Biochemist: The target is a bacterial DUF433 domain-containing protein.

Target sequence: MSTVEPIEVIHPHVERRSGIQGGRPVIKGTRFPVSSIVQNHRRGLSVDEILREFPHLQPAQVYDALSYYYDHREQIDREIEKLTDLERVAQNHPPTLQPTDDTCQGLPR

Starting minibinder: QYFDYPVSEDFLAVLENAAFNEAKGKPEIQQAIFEAEDENGKYYVFLKRIEYDDYGGFYFEAIRAEKINQ

The predicted pose of the binder on its target:
């Protein structure tokens, strides 16, 4: 049995960083949130379909994110619920997308 | 310029994720501008596309928030 000494499960592809995603878990080295992988999986996407949707992710990252979720289920579920409320607010004001201009000249009136 | 209108970290993360999802498959998109509202009024949040150095892929970073005059 591997229960002689309790240690935290290591998730080599997941990290938290201050100032990134509100400190929520992300794929290591990125701003891609674990919760996004969880939400897509809940919508019925397989890991293969998630990898097609997000082609810059690797299989080990997706599986590690799902593993992390099941080790931290209650916390991630609460984070997803909070994000869903805020996402609804953001959806009421869809963004203006601009191809090359980083000035303020595209501001709506 | 520096961030001169307070926006919660959670809402900034939501806007960054929304900008990413809108710009997937559209490499020409370099900036996203959201209009938002809180108890103090309406404001814009400006997000810039940033490319990762090593792996390809990108993210958006909120760079400025600005009150809308009323």
């Amino acid at each position: 049995m591997s229960t002689v000494e309790p240690i935290e499960v290591i998730h080599p592809h997941v990290e938290r960083r201050s100032g990134i995603q509100g400190g929520r878990p992300v794929i290591k080295g990125t701003r891609f949130p674990v919760s996004s992988i969880v939400q897509n999986h809940r919508r019925g996407l397989s890991v293969d379909e998630i990898l097609r949707e997000f082609p810059h992710l690797q299989p080990a990252q997706v599986y590690d994110a799902l593993s992390y979720y099941y080790d931290h289920r209650e916390q991630i579920d609460r984070e997803i619920e909070k994000l869903t409320d805020l996402e609804r607010v953001a959806q009421n004001h869809p963004p203006t997308l601009q191809p090359t201009d980083d000035t303020c000249q595209g501001l709506p009136r | 310029q520096y961030f001169d209108y307070p926006v919660s970290e959670d809402f900034l993360a939501v806007l960054e994720n929304a900008a990413f999802n809108e710009a997937k498959g559209k490499p020409e998109i370099q900036q996203a501008i959201f209009e938002a509202e809180d108890e103090n009024g309406k404001y814009y949040v400006f997000l810039k596309r940033i490319e990762y150095d090593d792996y390809g892929g990108f993210y958006f970073e909120a760079i400025r928030a600005e009150k809308i005059n009323q």

Structural biologist: Every structure and effect on binding here is a plausible guess from a prediction, not a measurement.

Biochemist: What does L15V do to the binder?

Structural biologist: L15, in its first helix, only grazes target A90. The variant scores below the starting design, which remains the current lead. No reliable bound pose emerges, so contacts cannot explain this, but beta-branched valine may suit the helix less well than leucine.

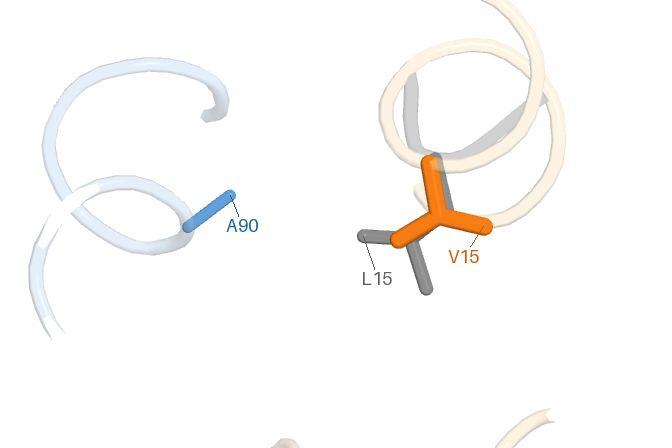
L15V beside target A90, with the old side chain gray, the new one orange and target residues blue. These views use one predicted model apiece and draw its polar contacts as dashes; a bond that most other predictions lack is treated as absent in the text.

Biochemist: And A32N?

Structural biologist: A32, in the first strand, brushes target P95, T96 and L97. This comes out far behind in the prediction, with no dependable pose. Neighbouring binder residues pair with the target's backbone, and asparagine, a poor strand former, may upset that pairing.

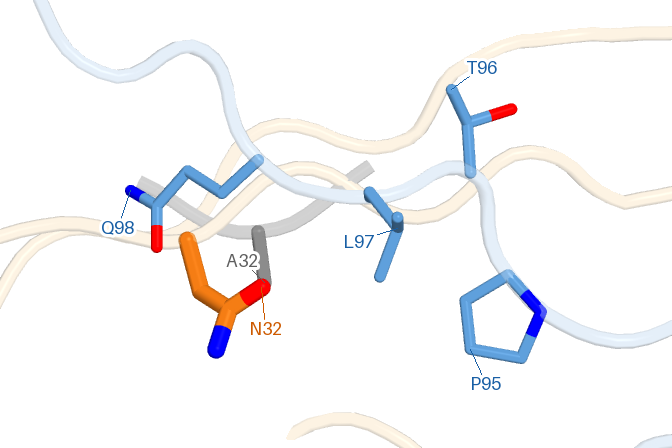
A32N with target P95, T96, L97 and Q98.

Biochemist: What about A18M+A36M?

Structural biologist: Neither A18 in the first helix nor A36 in the first strand touches the target consistently. The pair scores above the current lead and replaces it. Both methionines rest against target A90, M36 also reaches target H93, and binder E35 gains a backbone hydrogen bond to that histidine. Long, flexible side chains probably span gaps that alanine cannot, though this variant doesn't separate their contributions.

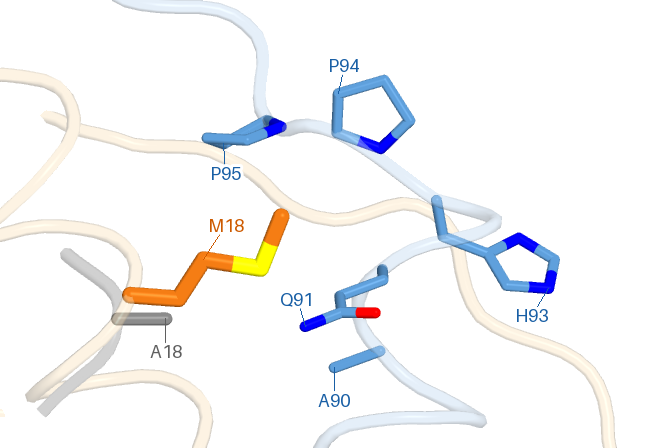
A18M with target A90, Q91, H93, P94 and P95.

Biochemist: How does E35D fare?

Structural biologist: E35, in the first strand, makes that backbone bond to target H93. Aspartate comes out ahead in the prediction and is carried forward. The bond persists, while elsewhere binder Y55 meets target T30, binder E61 forms a salt bridge with target R31, and binder Y52 leaves target H56. The benefit may be indirect, through a small shift in how the binder sits.

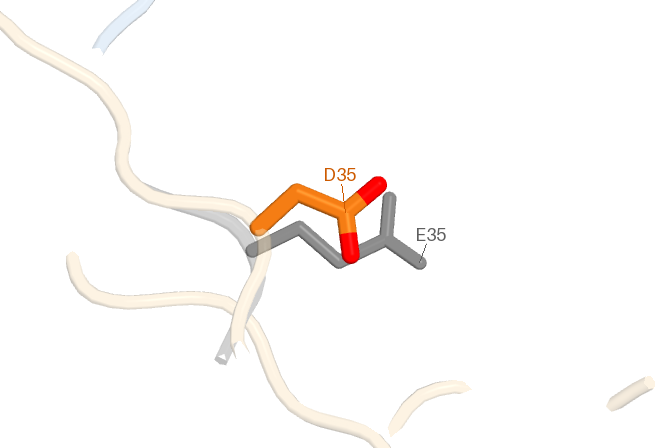
E35D, with no target residue near enough to draw.

Biochemist: What happens with Y52I?

Structural biologist: This loop tyrosine lies against target T30 and hydrogen-bonds to the backbone of target R31. The variant scores below the current lead. Isoleucine trades both contacts for one with target H56, and binder Y55 loses its packing against target T30 and H56. The tyrosine probably anchors this loop.

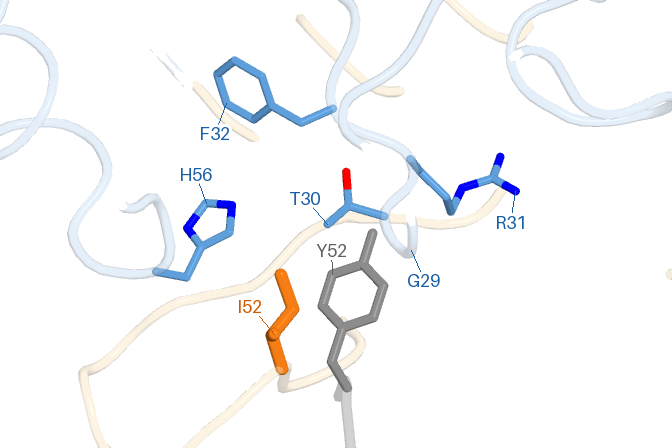
Y52I with target G29, T30, R31, F32 and H56.

Biochemist: And K26F+Y52F?

Structural biologist: K26, in a loop, lightly touches target L97, while Y52 holds target T30 and R31. Together the edits come out behind in the prediction. F26 finds no lasting partner. F52 lies against target T30 and H56 but lacks the hydrogen bond, and binder Y55 again loses packing. Both replacements at 52 point to a role for the hydroxyl, although K26F may share the blame.

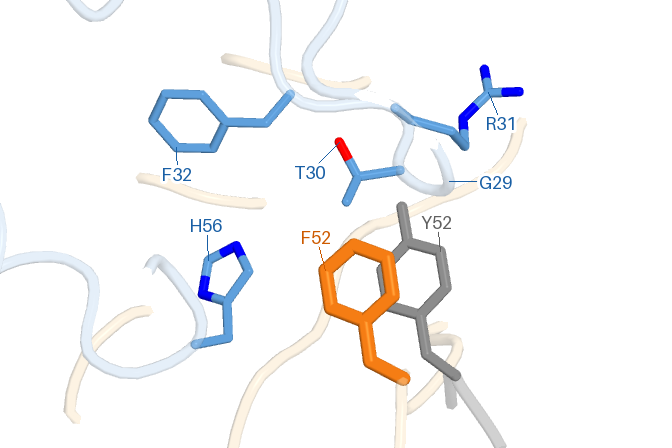
Y52F with target G29, T30, R31, F32 and H56.

Biochemist: What does I63V do?

Structural biologist: I63, in the third strand, has no regular contact with the target. The variant scores about level with the current lead and isn't kept. Valine finds no partner either, so the missing methyl group probably matters little. Binder G56 loses its backbone hydrogen bond to target H56 at no apparent cost.

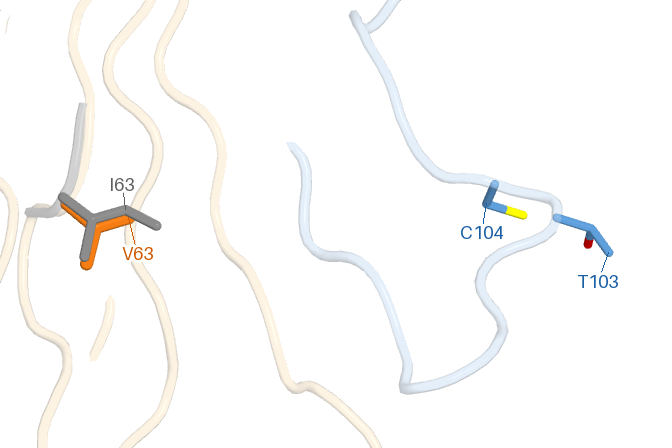
I63V with target T103 and C104.

Biochemist: How about F34Y?

Structural biologist: F34, in the first strand, sits against target P95. The prediction puts tyrosine behind. The ring still meets that proline and the first helix gains some packing, but the bond from binder Y52 to target R31 disappears, as do contacts from binder I29 and Y55. Accommodating the hydroxyl may shift the binder unfavorably.

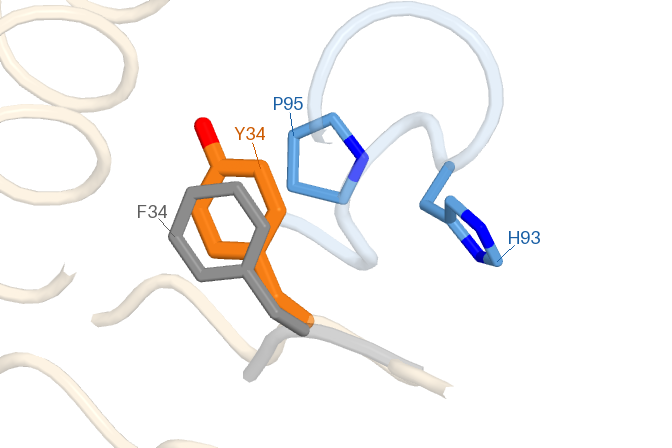
F34Y with target H93 and P95.

Biochemist: And K26P?

Structural biologist: The lysine just skims target L97. This variant scores below the current lead. Proline makes no persistent contact, and binder Y55 slips off target T30. The contacts explain little, but both variants that replace K26 fall behind, so this loop may prefer a flexible, polar residue.

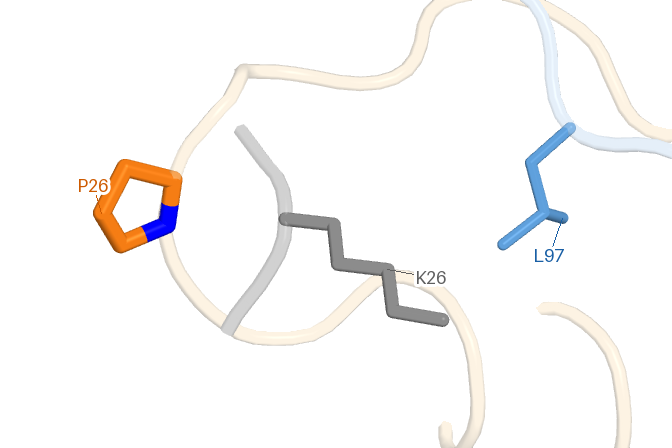
K26P with target L97.

Biochemist: What comes of F46I?

Structural biologist: F46, in the second strand, makes only glancing contact with target L107 in the current lead. The two designs come out roughly even, and phenylalanine stays. Isoleucine has no steady hold on the target, which suggests that the light contact contributes little.

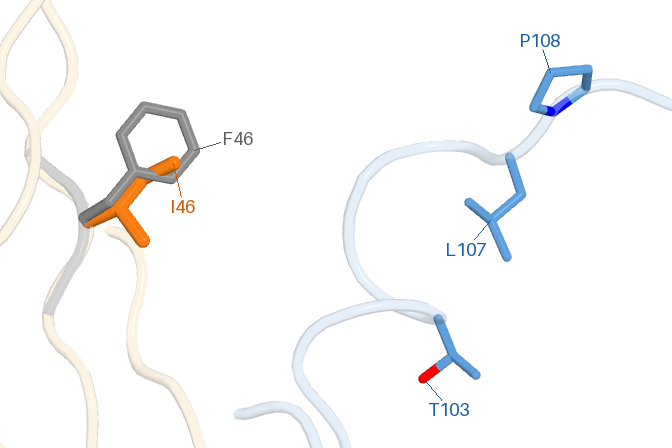
F46I with target T103, L107 and P108.

Biochemist: What about G56P?

Structural biologist: Binder G56, in a loop, has that backbone hydrogen bond to target H56. The variant scores above the current lead and takes its place. Proline gives up the bond and nestles against the histidine instead. Its ring offers nonpolar surface and restricts the backbone, plausibly holding the loop in a shape that fits.

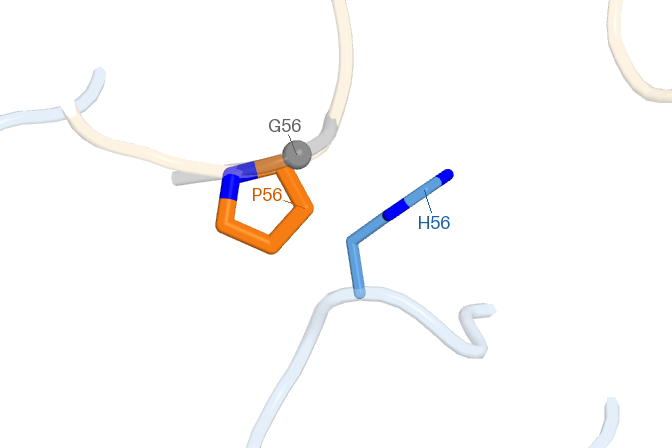
G56P with target H56.

Biochemist: How does A13Q+M36H do?

Structural biologist: A13, in the first helix, touches target Q21, and M36 leans on target H93. The pair comes out far behind in the prediction. Q13 adds hydrogen bonds to target Q21 and R24, but H36 merely grazes target V89. Binder D35 loses its backbone bond to target H93, and binder F11 leaves target V89. Losing methionine may outweigh the new bonds, though either edit could be responsible.

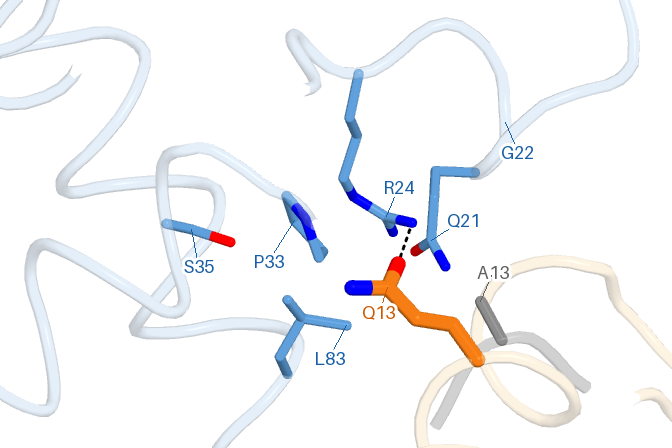
A13Q with target Q21, G22, R24, P33, S35 and L83.

Biochemist: And Y59I?

Structural biologist: Y59, in the third strand, lies along target R31. Isoleucine scores far below the current lead. It makes no stable contact, and the first helix suffers too: binder A13 and N17 lose their links to target Q21, and binder F20 leaves target F32. A flat aromatic ring suits arginine, and this pairing probably helps orient the whole binder.

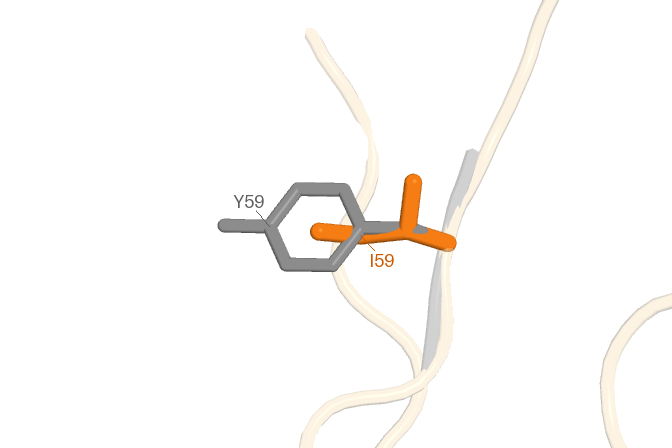
Y59I, with the old binder laid onto the new pose and no target residue near enough to draw.

Biochemist: What does M36A do?

Structural biologist: M36 rests on target H93. Returning to alanine comes out far behind in the prediction. A36 no longer reaches the target, and although binder D35 picks up contacts with that histidine, binder E22 and I29 lose target P95 and Q98, respectively. This isolates position 36: methionine matters in the current lead, probably because its reach helps seat the strand.

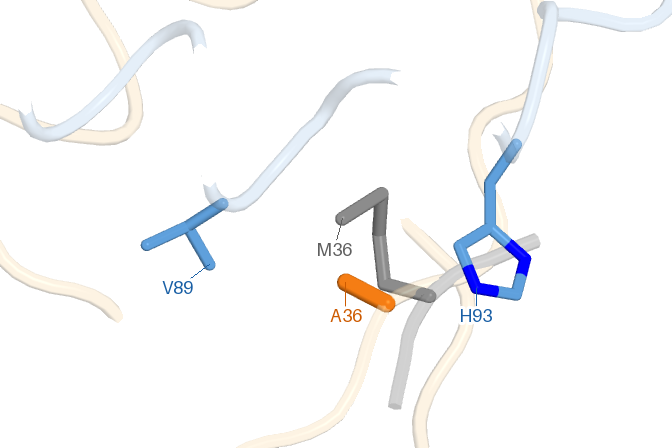
M36A with target V89 and H93.

Biochemist: How about I63E?

Structural biologist: I63 now brushes target T103. The variant scores about the same as the current lead, which stands. Glutamate gains no lasting contact, and binder Q31 loses a hydrogen bond to target Q98. With valine and glutamate both tolerated, this position looks peripheral.

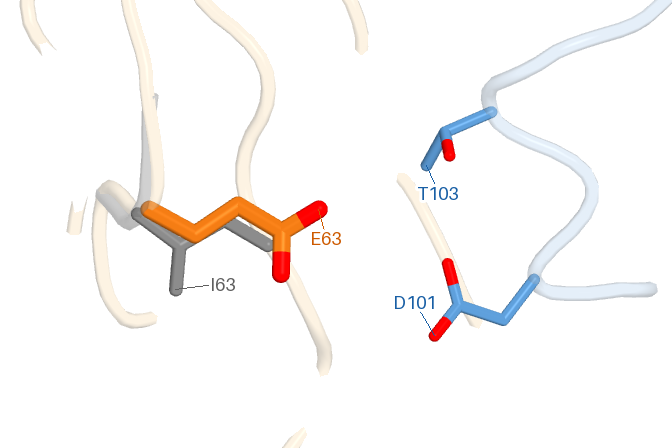
I63E with target D101 and T103.

Biochemist: And A32Y+F46L?

Structural biologist: A32 lightly touches target P95, T96 and L97, and F46 now sits against target L107. This pair scores below the current lead. Y32 covers target P95 and L97 while binder E22 loses both, and L46 has no steady partner. Tyrosine may simply displace existing packing. The tolerance of F46I casts suspicion on A32Y, but neither edit is isolated.

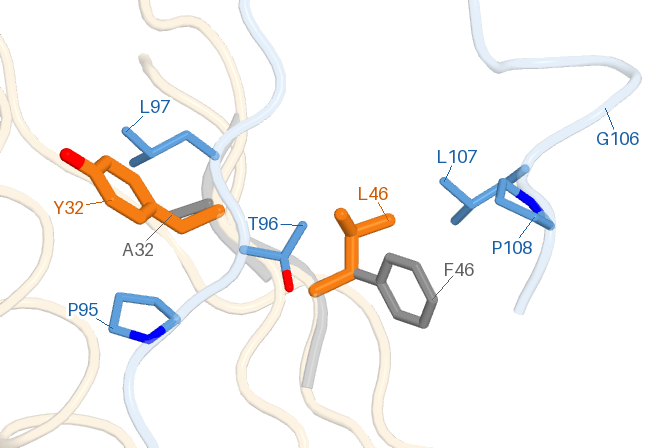
A32Y+F46L with target P95, T96, L97, G106, L107 and P108.

Biochemist: Which design is best overall?

Structural biologist: The one carrying A18M+E35D+A36M+G56P. It scores far above the starting design, and its interface is predicted with confidence.

Final sequence: QYFDYPVSEDFLAVLENMAFNEAKGKPEIQQAIFDMEDENGKYYVFLKRIEYDDYPGFYFEAIRAEKINQ

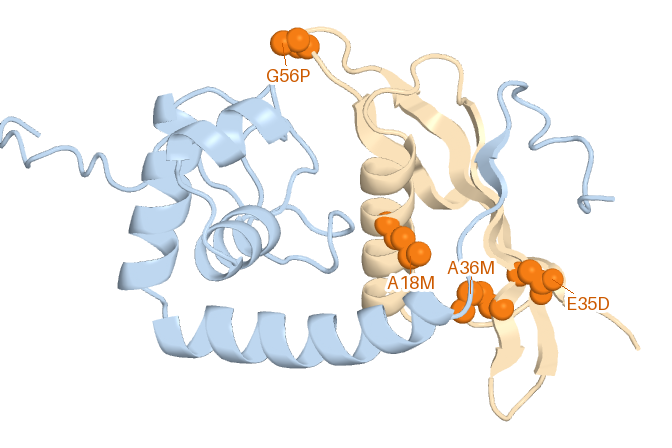
The final complex, with the target pale blue, the binder pale orange and side chains that differ from the start as orange spheres.

Biochemist: So what does this target want from a binder?

Structural biologist: The predictions favor a strand whose Q30, Q31 and I33 pair with the target backbone at T96 and Q98. Alongside it, the binder's first helix lays F11, V14 and M18 against the target helix around L86 and A90, and sets F20 against target F32 and F54. Salt bridges join binder D10 to target R24 and K82, binder K24 to target E53, and binder E61 to target R31. None of these positions is edited alone, so their roles rest mainly on the modelled structure.

The variants speak more directly for a long, nonpolar methionine at binder 36 against target H93, with the shorter acid, aspartate, at 35. They favor tyrosine at 59 along target R31, tyrosine at 52 bonding to that arginine's backbone, proline at 56 against target H56, and phenylalanine over tyrosine at 34 beside target P95. Binder position 63 appears tolerant, as does 46 for isoleucine.

The predictions disfavor shortening binder M36, replacing the tyrosines at 52 and 59, putting valine at 15 or proline at 26, and exchanging alanine at 32 for asparagine or, less certainly, a bulky ring. New contacts alone are no guarantee, since several variants gain some, lose established ones and come out behind.